Editing a minibinder against PilP

The target is the pilus assembly protein PilP from a Paracoccaceae bacterium, or possibly one domain of it. The binding site spreads across several beta strands and their neighbouring loops.

Target sequence: MTQASSGGATPPSVAGPATQSADLSRNQPVVIGIFGPANALNAMVRLPGGRTVTVAPGEKLRGRQVLAIDDHGVILAQGGRQERLSLP

Starting minibinder, 90 residues: DSELEKLAEEFLEVSKDDLVAIPFIKDGKTYPLYILPGKVEIRPYNGPLSKKEIKKLFKEIIKNIKKQKDKNKKKKIKIIKKMKKVILSQ

Predicted complex (target, then binder):
Amino acid sequence: MTQASSGGATPPSVAGPATQSADLSRNQPVVIGIFGPANALNAMVRLPGGRTVTVAPGEKLRGRQVLAIDDHGVILAQGGRQERLSLP
Amino acid sequence: DSELEKLAEEFLEVSKDDLVAIPFIKDGKTYPLYILPGKVEIRPYNGPLSKKEIKKLFKEIIKNIKKQKDKNKKKKIKIIKKMKKVILSQ
Repeated sequence: MTQASSGGATPPSVAGPATQSADLSRNQPVVIGIFGPANALNAMVRLPGGRTVTVAPGEKLRGRQVLAIDDHGVILAQGGRQERLSLP
Repeated sequence: DSELEKLAEEFLEVSKDDLVAIPFIKDGKTYPLYILPGKVEIRPYNGPLSKKEIKKLFKEIIKNIKKQKDKNKKKKIKIIKKMKKVILSQ
């Protein structure tokens, strides 16, 4: 079973710091590199705030599971759907 | 860019199944140079990379190659280090 059982609530995320005043979608991770054997790719991702991490399929990126990595980006779980983070 | 293309072709000679997106700087802009099984291509890349990020990316690529069970891993690493030197010297 996945660990996503608590993802159904819509939190009032505007209760945090004043920096979350308008557009949370602009604060997304950015894929900056993809490498490895074609059947076992890793990706290097710049997180909001500038820190970088390397991930592989089956690992988590800020709490979201990495479902796949291909030559166009990283596919993440998103509340029962998929989201692609692409190279810029 | 002809030096990076030569190095990318050398990498293809020793690697049949690796994919590597390597940053390529031309005229102040950064482009990913893609090494795919059997070919080299350049794709648009609209985000700047710092030299610190480029260094870390190459470190992670080399670390990935070191983990491979491939008789050519030392040759791959040597080529990747040459690419890093070319890119960072531009």

All structures, and all judgements that binding rises, falls or holds, are computed rather than measured. Each round edits the parent sequence, meaning the best binder so far. Residues belong to the binder unless marked as the target's.

Round 1 changes Lys56 to Glu. This helix lysine touches target Met44 and hydrogen bonds to both the side chain and backbone of target Thr52. What is the binding outcome?

Result: Predicted binding is essentially unchanged, and the parent sequence stays. Glu56 still reaches target Met44 and the Thr52 side chain, suggesting that the positive charge is dispensable.

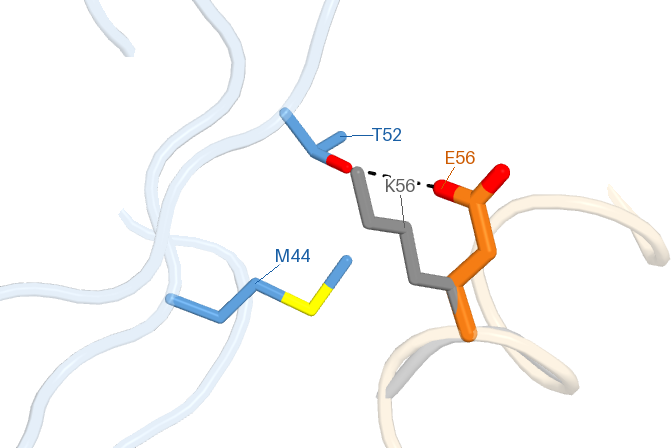
Lys56 to Glu near target Met44 and Thr52, with the old side chain overlaid in gray, the new in orange and target residues in blue. These views use one predicted model apiece and draw its polar contacts as dashes; only those that persist from model to model count as bonds in the text.

Round 2 combines Asp17 to Phe, Tyr34 to Ile and Glu60 to Trp. Asp17 bonds backbone to backbone with target Ala38, Tyr34 touches target Leu87, and Glu60 meets target Phe35 and Thr54. Is the target held more firmly?

Result: No, about as firmly in the model, so nothing carries forward. Phe17 keeps the backbone bond, Trp60 covers more of the target's strands, and Ile34 only grazes the surface. Gains and losses may cancel.

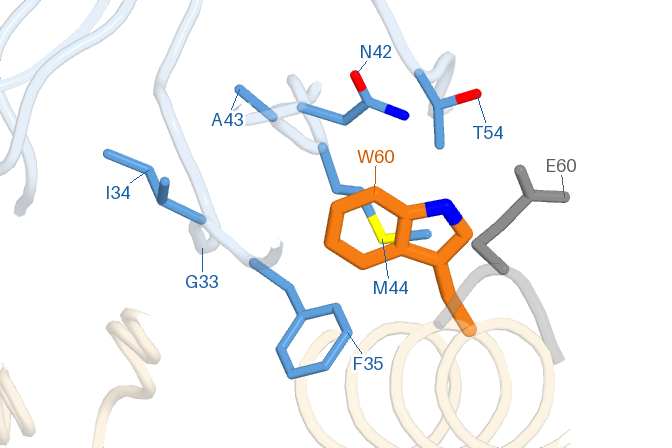
Glu60 to Trp near target Phe35, Asn42, Met44 and Thr54.

Round 3 shortens Glu53 to Asp. This helix glutamate rests on target Ile32 and forms a salt bridge with target Arg46. What is the verdict?

Result: Neutral; predicted binding is flat, and Glu53 stays. Aspartate preserves the charge and both contacts, which probably explains the tie.

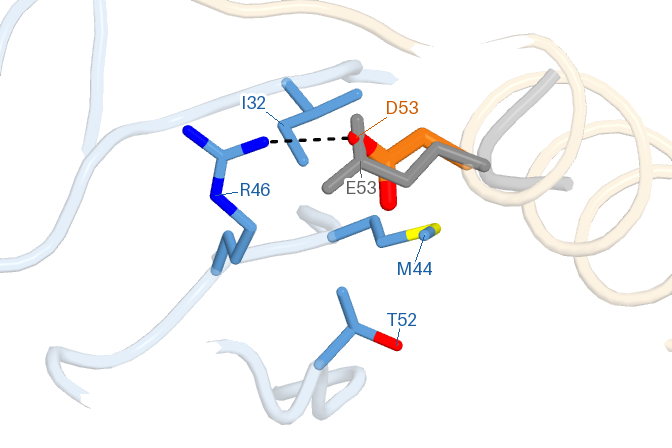
Glu53 to Asp near target Ile32 and Arg46.

Round 4 changes Ala21 to Ser, on a strand whose backbone pairs with target Ile34. Statement: this impairs recognition. True?

Result: Not true; predicted recognition improves, and Ser21 joins the parent sequence. The pairing remains, and the new hydroxyl also hydrogen bonds to the backbone of target Ile34, probably securing the two strands together.

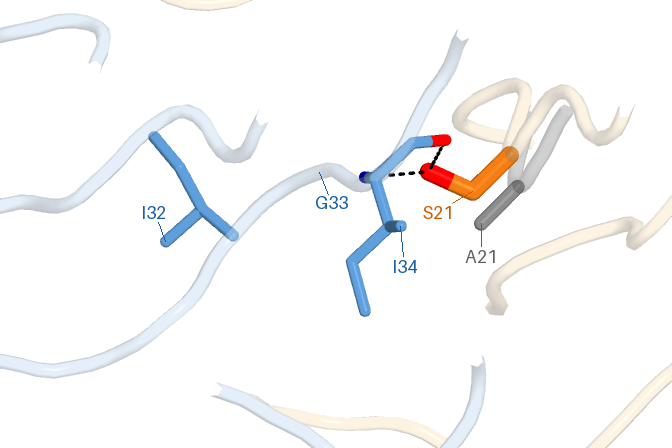
Ala21 to Ser near target Ile32, Gly33 and Ile34.

Round 5 tries Leu36 to Phe, Leu49 to Phe and Gln68 to Met. Leu49 rests on target Ile32, while Leu36 and Gln68 just brush target Asp71 and Pro37, respectively. How does binding respond?

Result: Predicted binding is impaired, and the edits are dropped. Phe36 leans on target Asp71, Phe49 on target Ile32, and Met68 on target Gly36 and Pro37. However, Pro48 loses its backbone bond to target Arg46, perhaps because its bulkier neighbour shifts the loop.

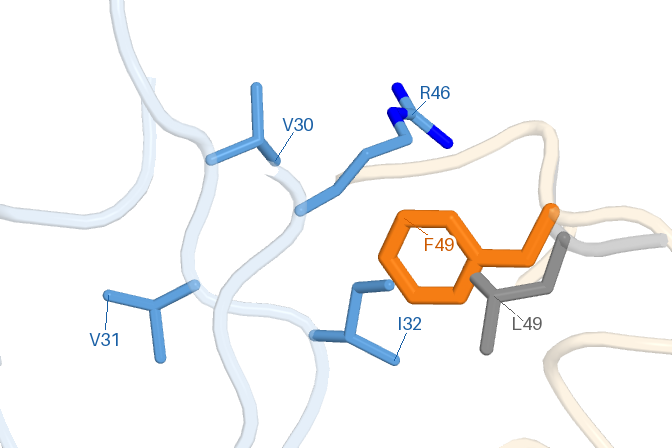
Leu49 to Phe near target Val30, Ile32 and Arg46.

Round 6 makes Leu19 to Ile, Val20 to Ile and Leu49 to Val. Leu19 touches target Ile34, Leu41 and Asp71, Val20 skims target Ile34 and Phe35, and Leu49 meets target Ile32. Does the grip tighten?

Result: Yes, the modelled grip is firmer, and all three enter the parent sequence. Ile19 trades target Ile34 for Ala38, Ile20 and Val49 keep their predecessors' contacts, and Leu36 settles against target Asp71. A better hydrophobic fit is plausible, though no single edit can take the credit.

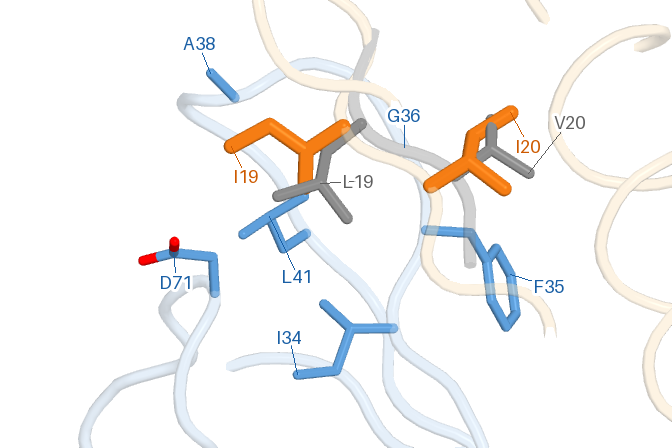
Leu19 to Ile and Val20 to Ile near target Ile34, Ala38, Leu41 and Asp71.

Round 7 changes Gly47 to Trp. This loop glycine bonds backbone to backbone with target Pro88. What verdict would you give?

Result: Unfavourable; predicted binding goes down, so Gly47 stays. Tryptophan lies against target Pro88, but the hydrogen bond disappears. The loop may need a backbone shape that glycine adopts more easily.

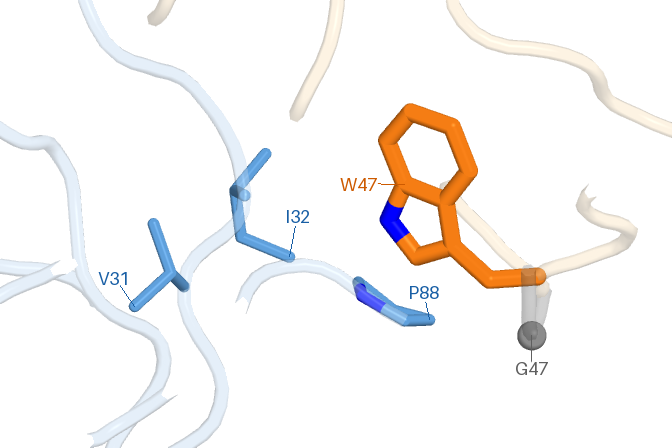
Gly47 to Trp near target Val31, Ile32 and Pro88.

Round 8 combines Arg43 to Gly, Pro48 to Tyr and Glu53 to Asp. Arg43 grips target Asp71, while the Pro48 backbone and Glu53 engage target Arg46. Is it true that recognition suffers?

Result: True, predicted recognition is impaired, and the parent sequence stands. Both links to target Arg46 survive, but Gly43 has no lasting contact and Asp53 leaves target Ile32. Either loss could contribute.

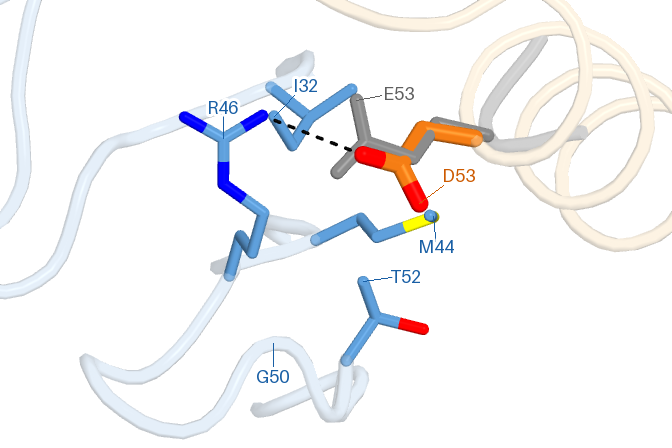
Glu53 to Asp near target Ile32, Met44 and Arg46.

Round 9 changes only Arg43 to Met. From its loop, the arginine forms a salt bridge with target Asp71 and hydrogen bonds to that residue's backbone. What happens to binding?

Result: Computed binding is impaired, so Arg43 stays. Methionine is long but uncharged, and makes neither interaction. The arginine's charged tip appears to be what matters.

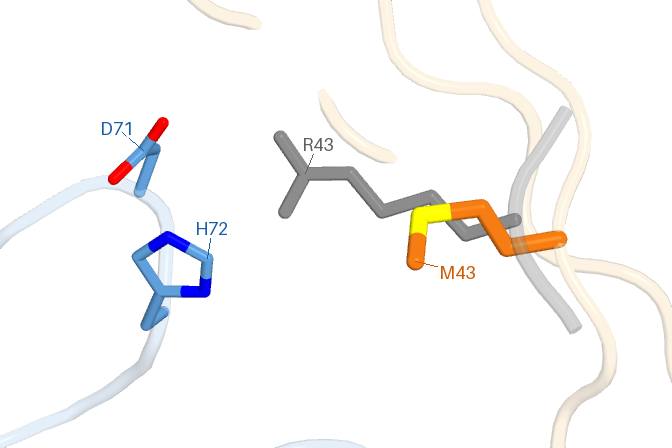
Arg43 to Met near target Asp71 and His72.

Round 10 tries Tyr34 to Asn, Phe58 to Ile and Glu60 to Asn. Tyr34 touches target Leu87 and by now also bonds to the backbone of target Asp71. Phe58 has no regular target partner, and Glu60 meets target Phe35 and Thr54. Is PilP bound more firmly?

Result: No, less firmly in the prediction, and none is kept. Asn60 preserves its contacts, but Asn34 disengages and Ser21 loses its extra bond. The missing tyrosine is a likely cause, although Ile58 could disturb the binder's own packing.

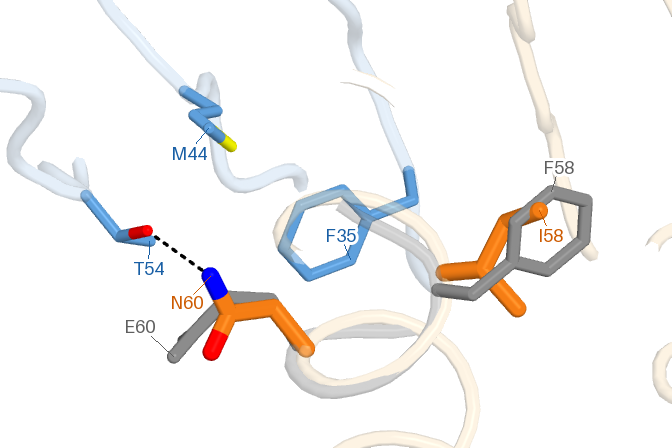
Glu60 to Asn and Phe58 to Ile, with target Phe35, Met44 and Thr54.

Round 11 changes Pro48 to His, where the loop backbone bonds to target Arg46. How would you judge it?

Result: Neutral; expected binding is flat, and Pro48 remains. Histidine keeps the bond, as tyrosine did, consistent with a contact that needs no particular side chain.

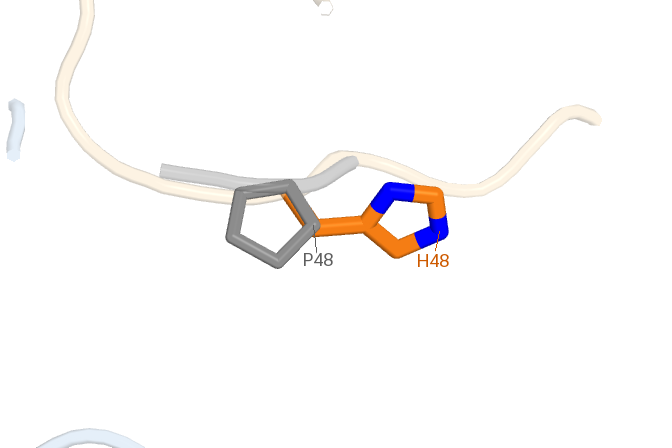
Pro48 to His, with no target residue close enough to draw.

Round 12 combines Glu13 to Gly, Arg43 to Glu and Glu60 to Asn. Glu13 lacks a lasting target contact, Arg43 pairs with target Asp71, and Glu60 meets target Phe35 and Thr54. Statement: recognition is impaired. True?

Result: True, predicted recognition falls sharply, and the edits are discarded. Asn60 holds its contacts, but Glu43 merely brushes target His72. Repulsion from target Asp71 probably replaces attraction, and Gly13 may also loosen the first helix.

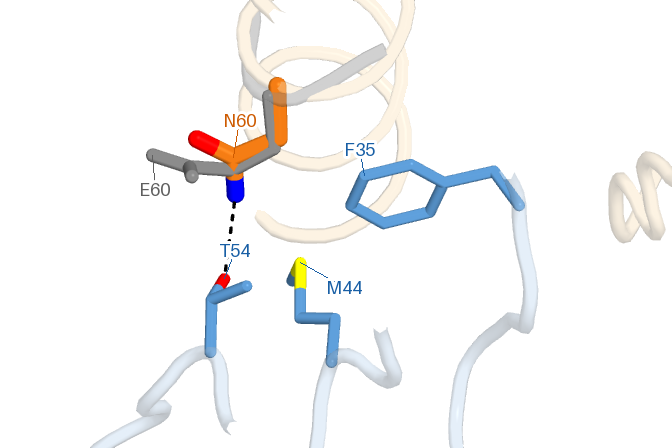
Glu60 to Asn near target Phe35, Met44 and Thr54.

Round 13 edits the second helix: Leu57 to Arg, Glu60 to Gln and Ile61 to Met. All three original residues touch target Phe35, and Leu57 also covers target Gly33 and Met44. How does binding fare?

Result: Predicted binding is severely impaired, so the parent sequence stays. Arg57 leaves target Phe35 and bonds to the backbone of target Ile32. Gln60 and Met61 still touch the ring, but the bond to target Thr54 is gone. Placing a charge on this hydrophobic patch is probably costly.

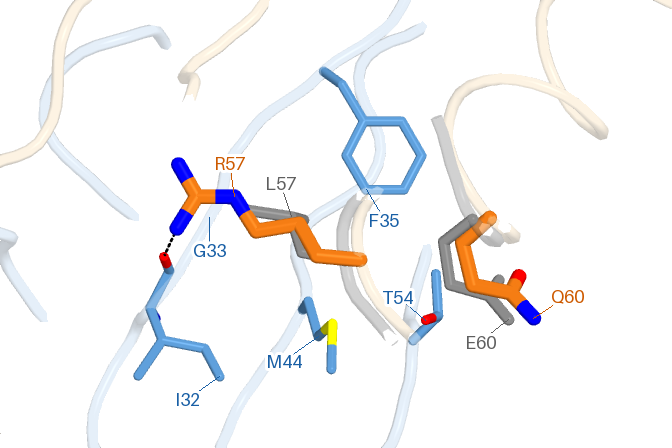
Leu57 to Arg and Glu60 to Gln near target Ile32, Phe35, Met44 and Thr54.

Round 14 changes Asp18 to Ser, at a loop position lying against target Gly36. Is the hold any firmer?

Result: No, about as firm in the model, and Asp18 stays. Serine only skims target Gly36, Pro37 and Ala38, so the original contact seems to contribute little.

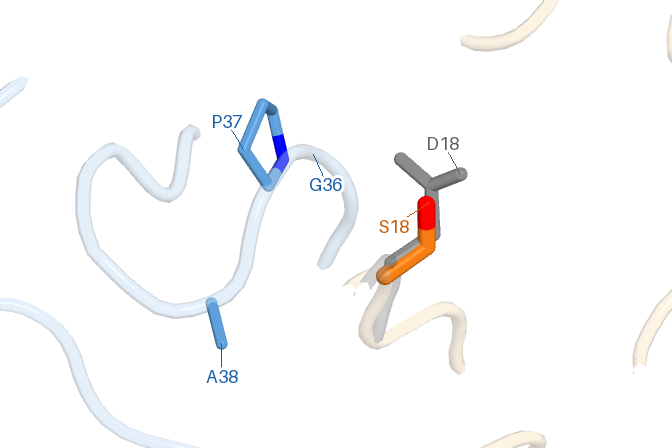
Asp18 to Ser near target Gly36, Pro37 and Ala38.

Round 15 repeats Glu53 to Asp on the current parent sequence, where Glu53 still meets target Ile32 and Arg46. What is the verdict here?

Result: Unfavourable; predicted binding goes down, and Glu53 is retained. Asp53 keeps both interactions, so the contacts do not explain the drop. An edit tolerated in one background may not be in another.

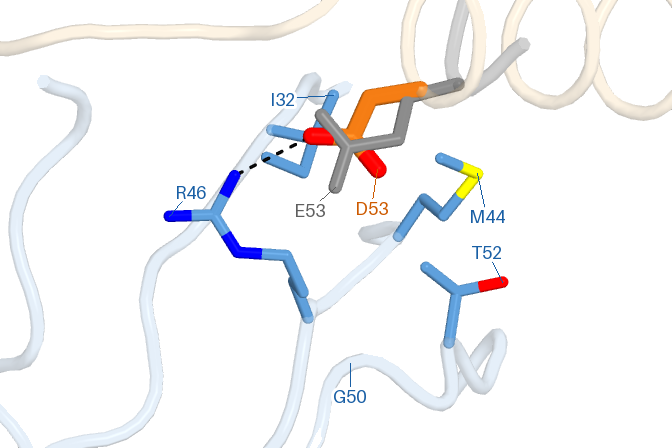
Glu53 to Asp near target Ile32, Arg46 and Thr52.

Round 16 tries Ile19 to Ser, Gly47 to Val and Ile61 to Lys. Ile19 nestles among target Ala38, Leu41 and Asp71, Gly47 bonds to target Pro88, and Ile61 touches target Phe35. Is it true that these edits impair recognition?

Result: True, and the predicted loss is large, so none carries forward. Ser19 adds a bond to target Gly36 but gives up its packing, Val47 loses the backbone bond, and Lys61 brings charge beside target Phe35. The Arg43 salt bridge also breaks. Several penalties probably add up.

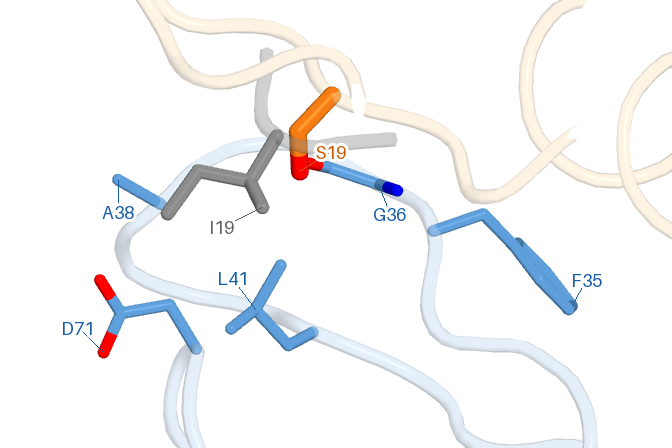
Ile19 to Ser near target Gly36, Ala38, Leu41 and Asp71.

Round 17 combines Ser21 to Leu, Leu36 to Lys and Gly47 to Leu. The original residues engage target Ile34, Asp71 and Pro88, respectively. How would you characterise the outcome?

Result: Modelled binding is impaired, and the parent sequence holds. Both new leucines gain packing but each sacrifices a hydrogen bond. Lys36 forms a salt bridge with target Asp71 while Arg43 loses its own, suggesting that they compete for one partner.

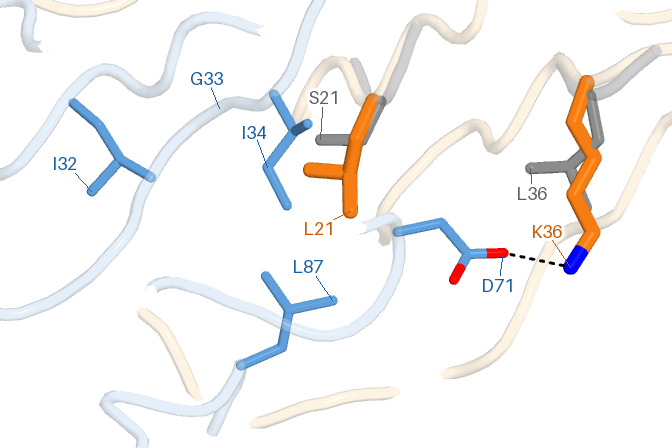
Ser21 to Leu and Leu36 to Lys near target Ile34, Asp71 and Leu87.

Round 18 makes Asp17 to Asn, Leu57 to Pro and Asn64 to Gln. Asp17 bonds to target Ala38, Leu57 covers target Gly33, Phe35 and Met44, and Asn64 touches target Phe35. Is the target bound more firmly?

Result: No, far less firmly by prediction, and the edits are dropped. Asn17 and Gln64 keep the old contacts, but Pro57 reaches only target Ile32 and Met44. Proline cannot donate a backbone hydrogen bond and probably distorts the helix.

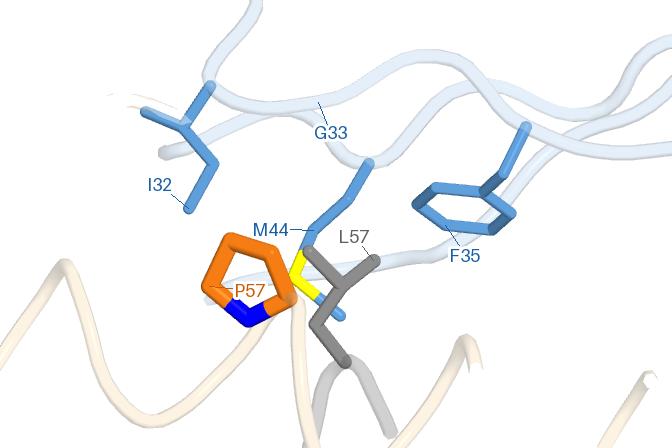
Leu57 to Pro near target Ile32, Gly33, Phe35 and Met44.

Round 19 changes only Leu57 to Ala, over target Gly33, Phe35 and Met44. What verdict does it earn?

Result: Unfavourable; computed binding goes down, and Leu57 stays. Alanine scarcely reaches target Met44. Since it suits helices well, the loss points to missing hydrophobic bulk.

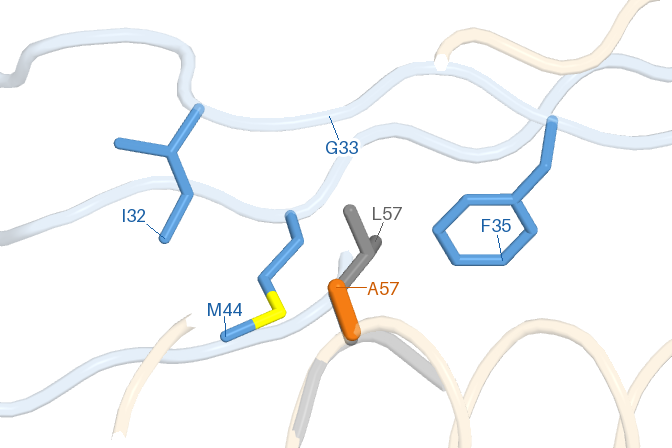
Leu57 to Ala near target Gly33, Phe35 and Met44.

The best design overall comes from round 6 and carries Leu19 to Ile, Val20 to Ile, Ala21 to Ser and Leu49 to Val. It is predicted to bind far better than the start, with a confidently modelled interface.

Final sequence: DSELEKLAEEFLEVSKDDIISIPFIKDGKTYPLYILPGKVEIRPYNGPVSKKEIKKLFKEIIKNIKKQKDKNKKKKIKIIKKMKKVILSQ

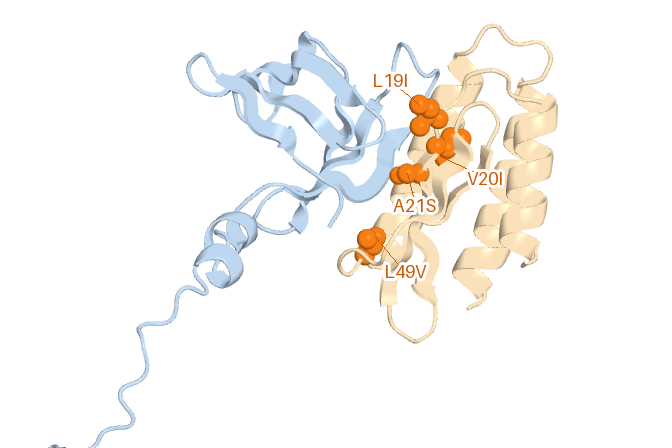
The final complex, with the target pale blue, the binder pale orange and side chains that differ from the start as orange spheres.

So what does PilP want? The predictions favour a binder that pairs its backbone with target Ile34, Gly36 and Ala38, reinforced by a small hydroxyl at Ser21. They favour a full-sized hydrophobic side chain at Leu57 over target Phe35 and Met44, arginine at position 43 facing target Asp71, and glycine at 47 beside target Pro88. Glutamate is the safer acid at 53, opposite target Arg46. Combined edits give less direct support to branched hydrophobic residues at 19, 49 and 61, and to tyrosine at 34. Binder positions 18, 48 and 56 look more forgiving.

The predictions argue against removing or reversing the charge at 43, adding bulk at 47, and shrinking Leu57. Proline in the second helix and positive charge at 57 or 61 also look risky. Above all, they favour keeping the existing hydrogen bonds and salt bridges over trading them for extra packing.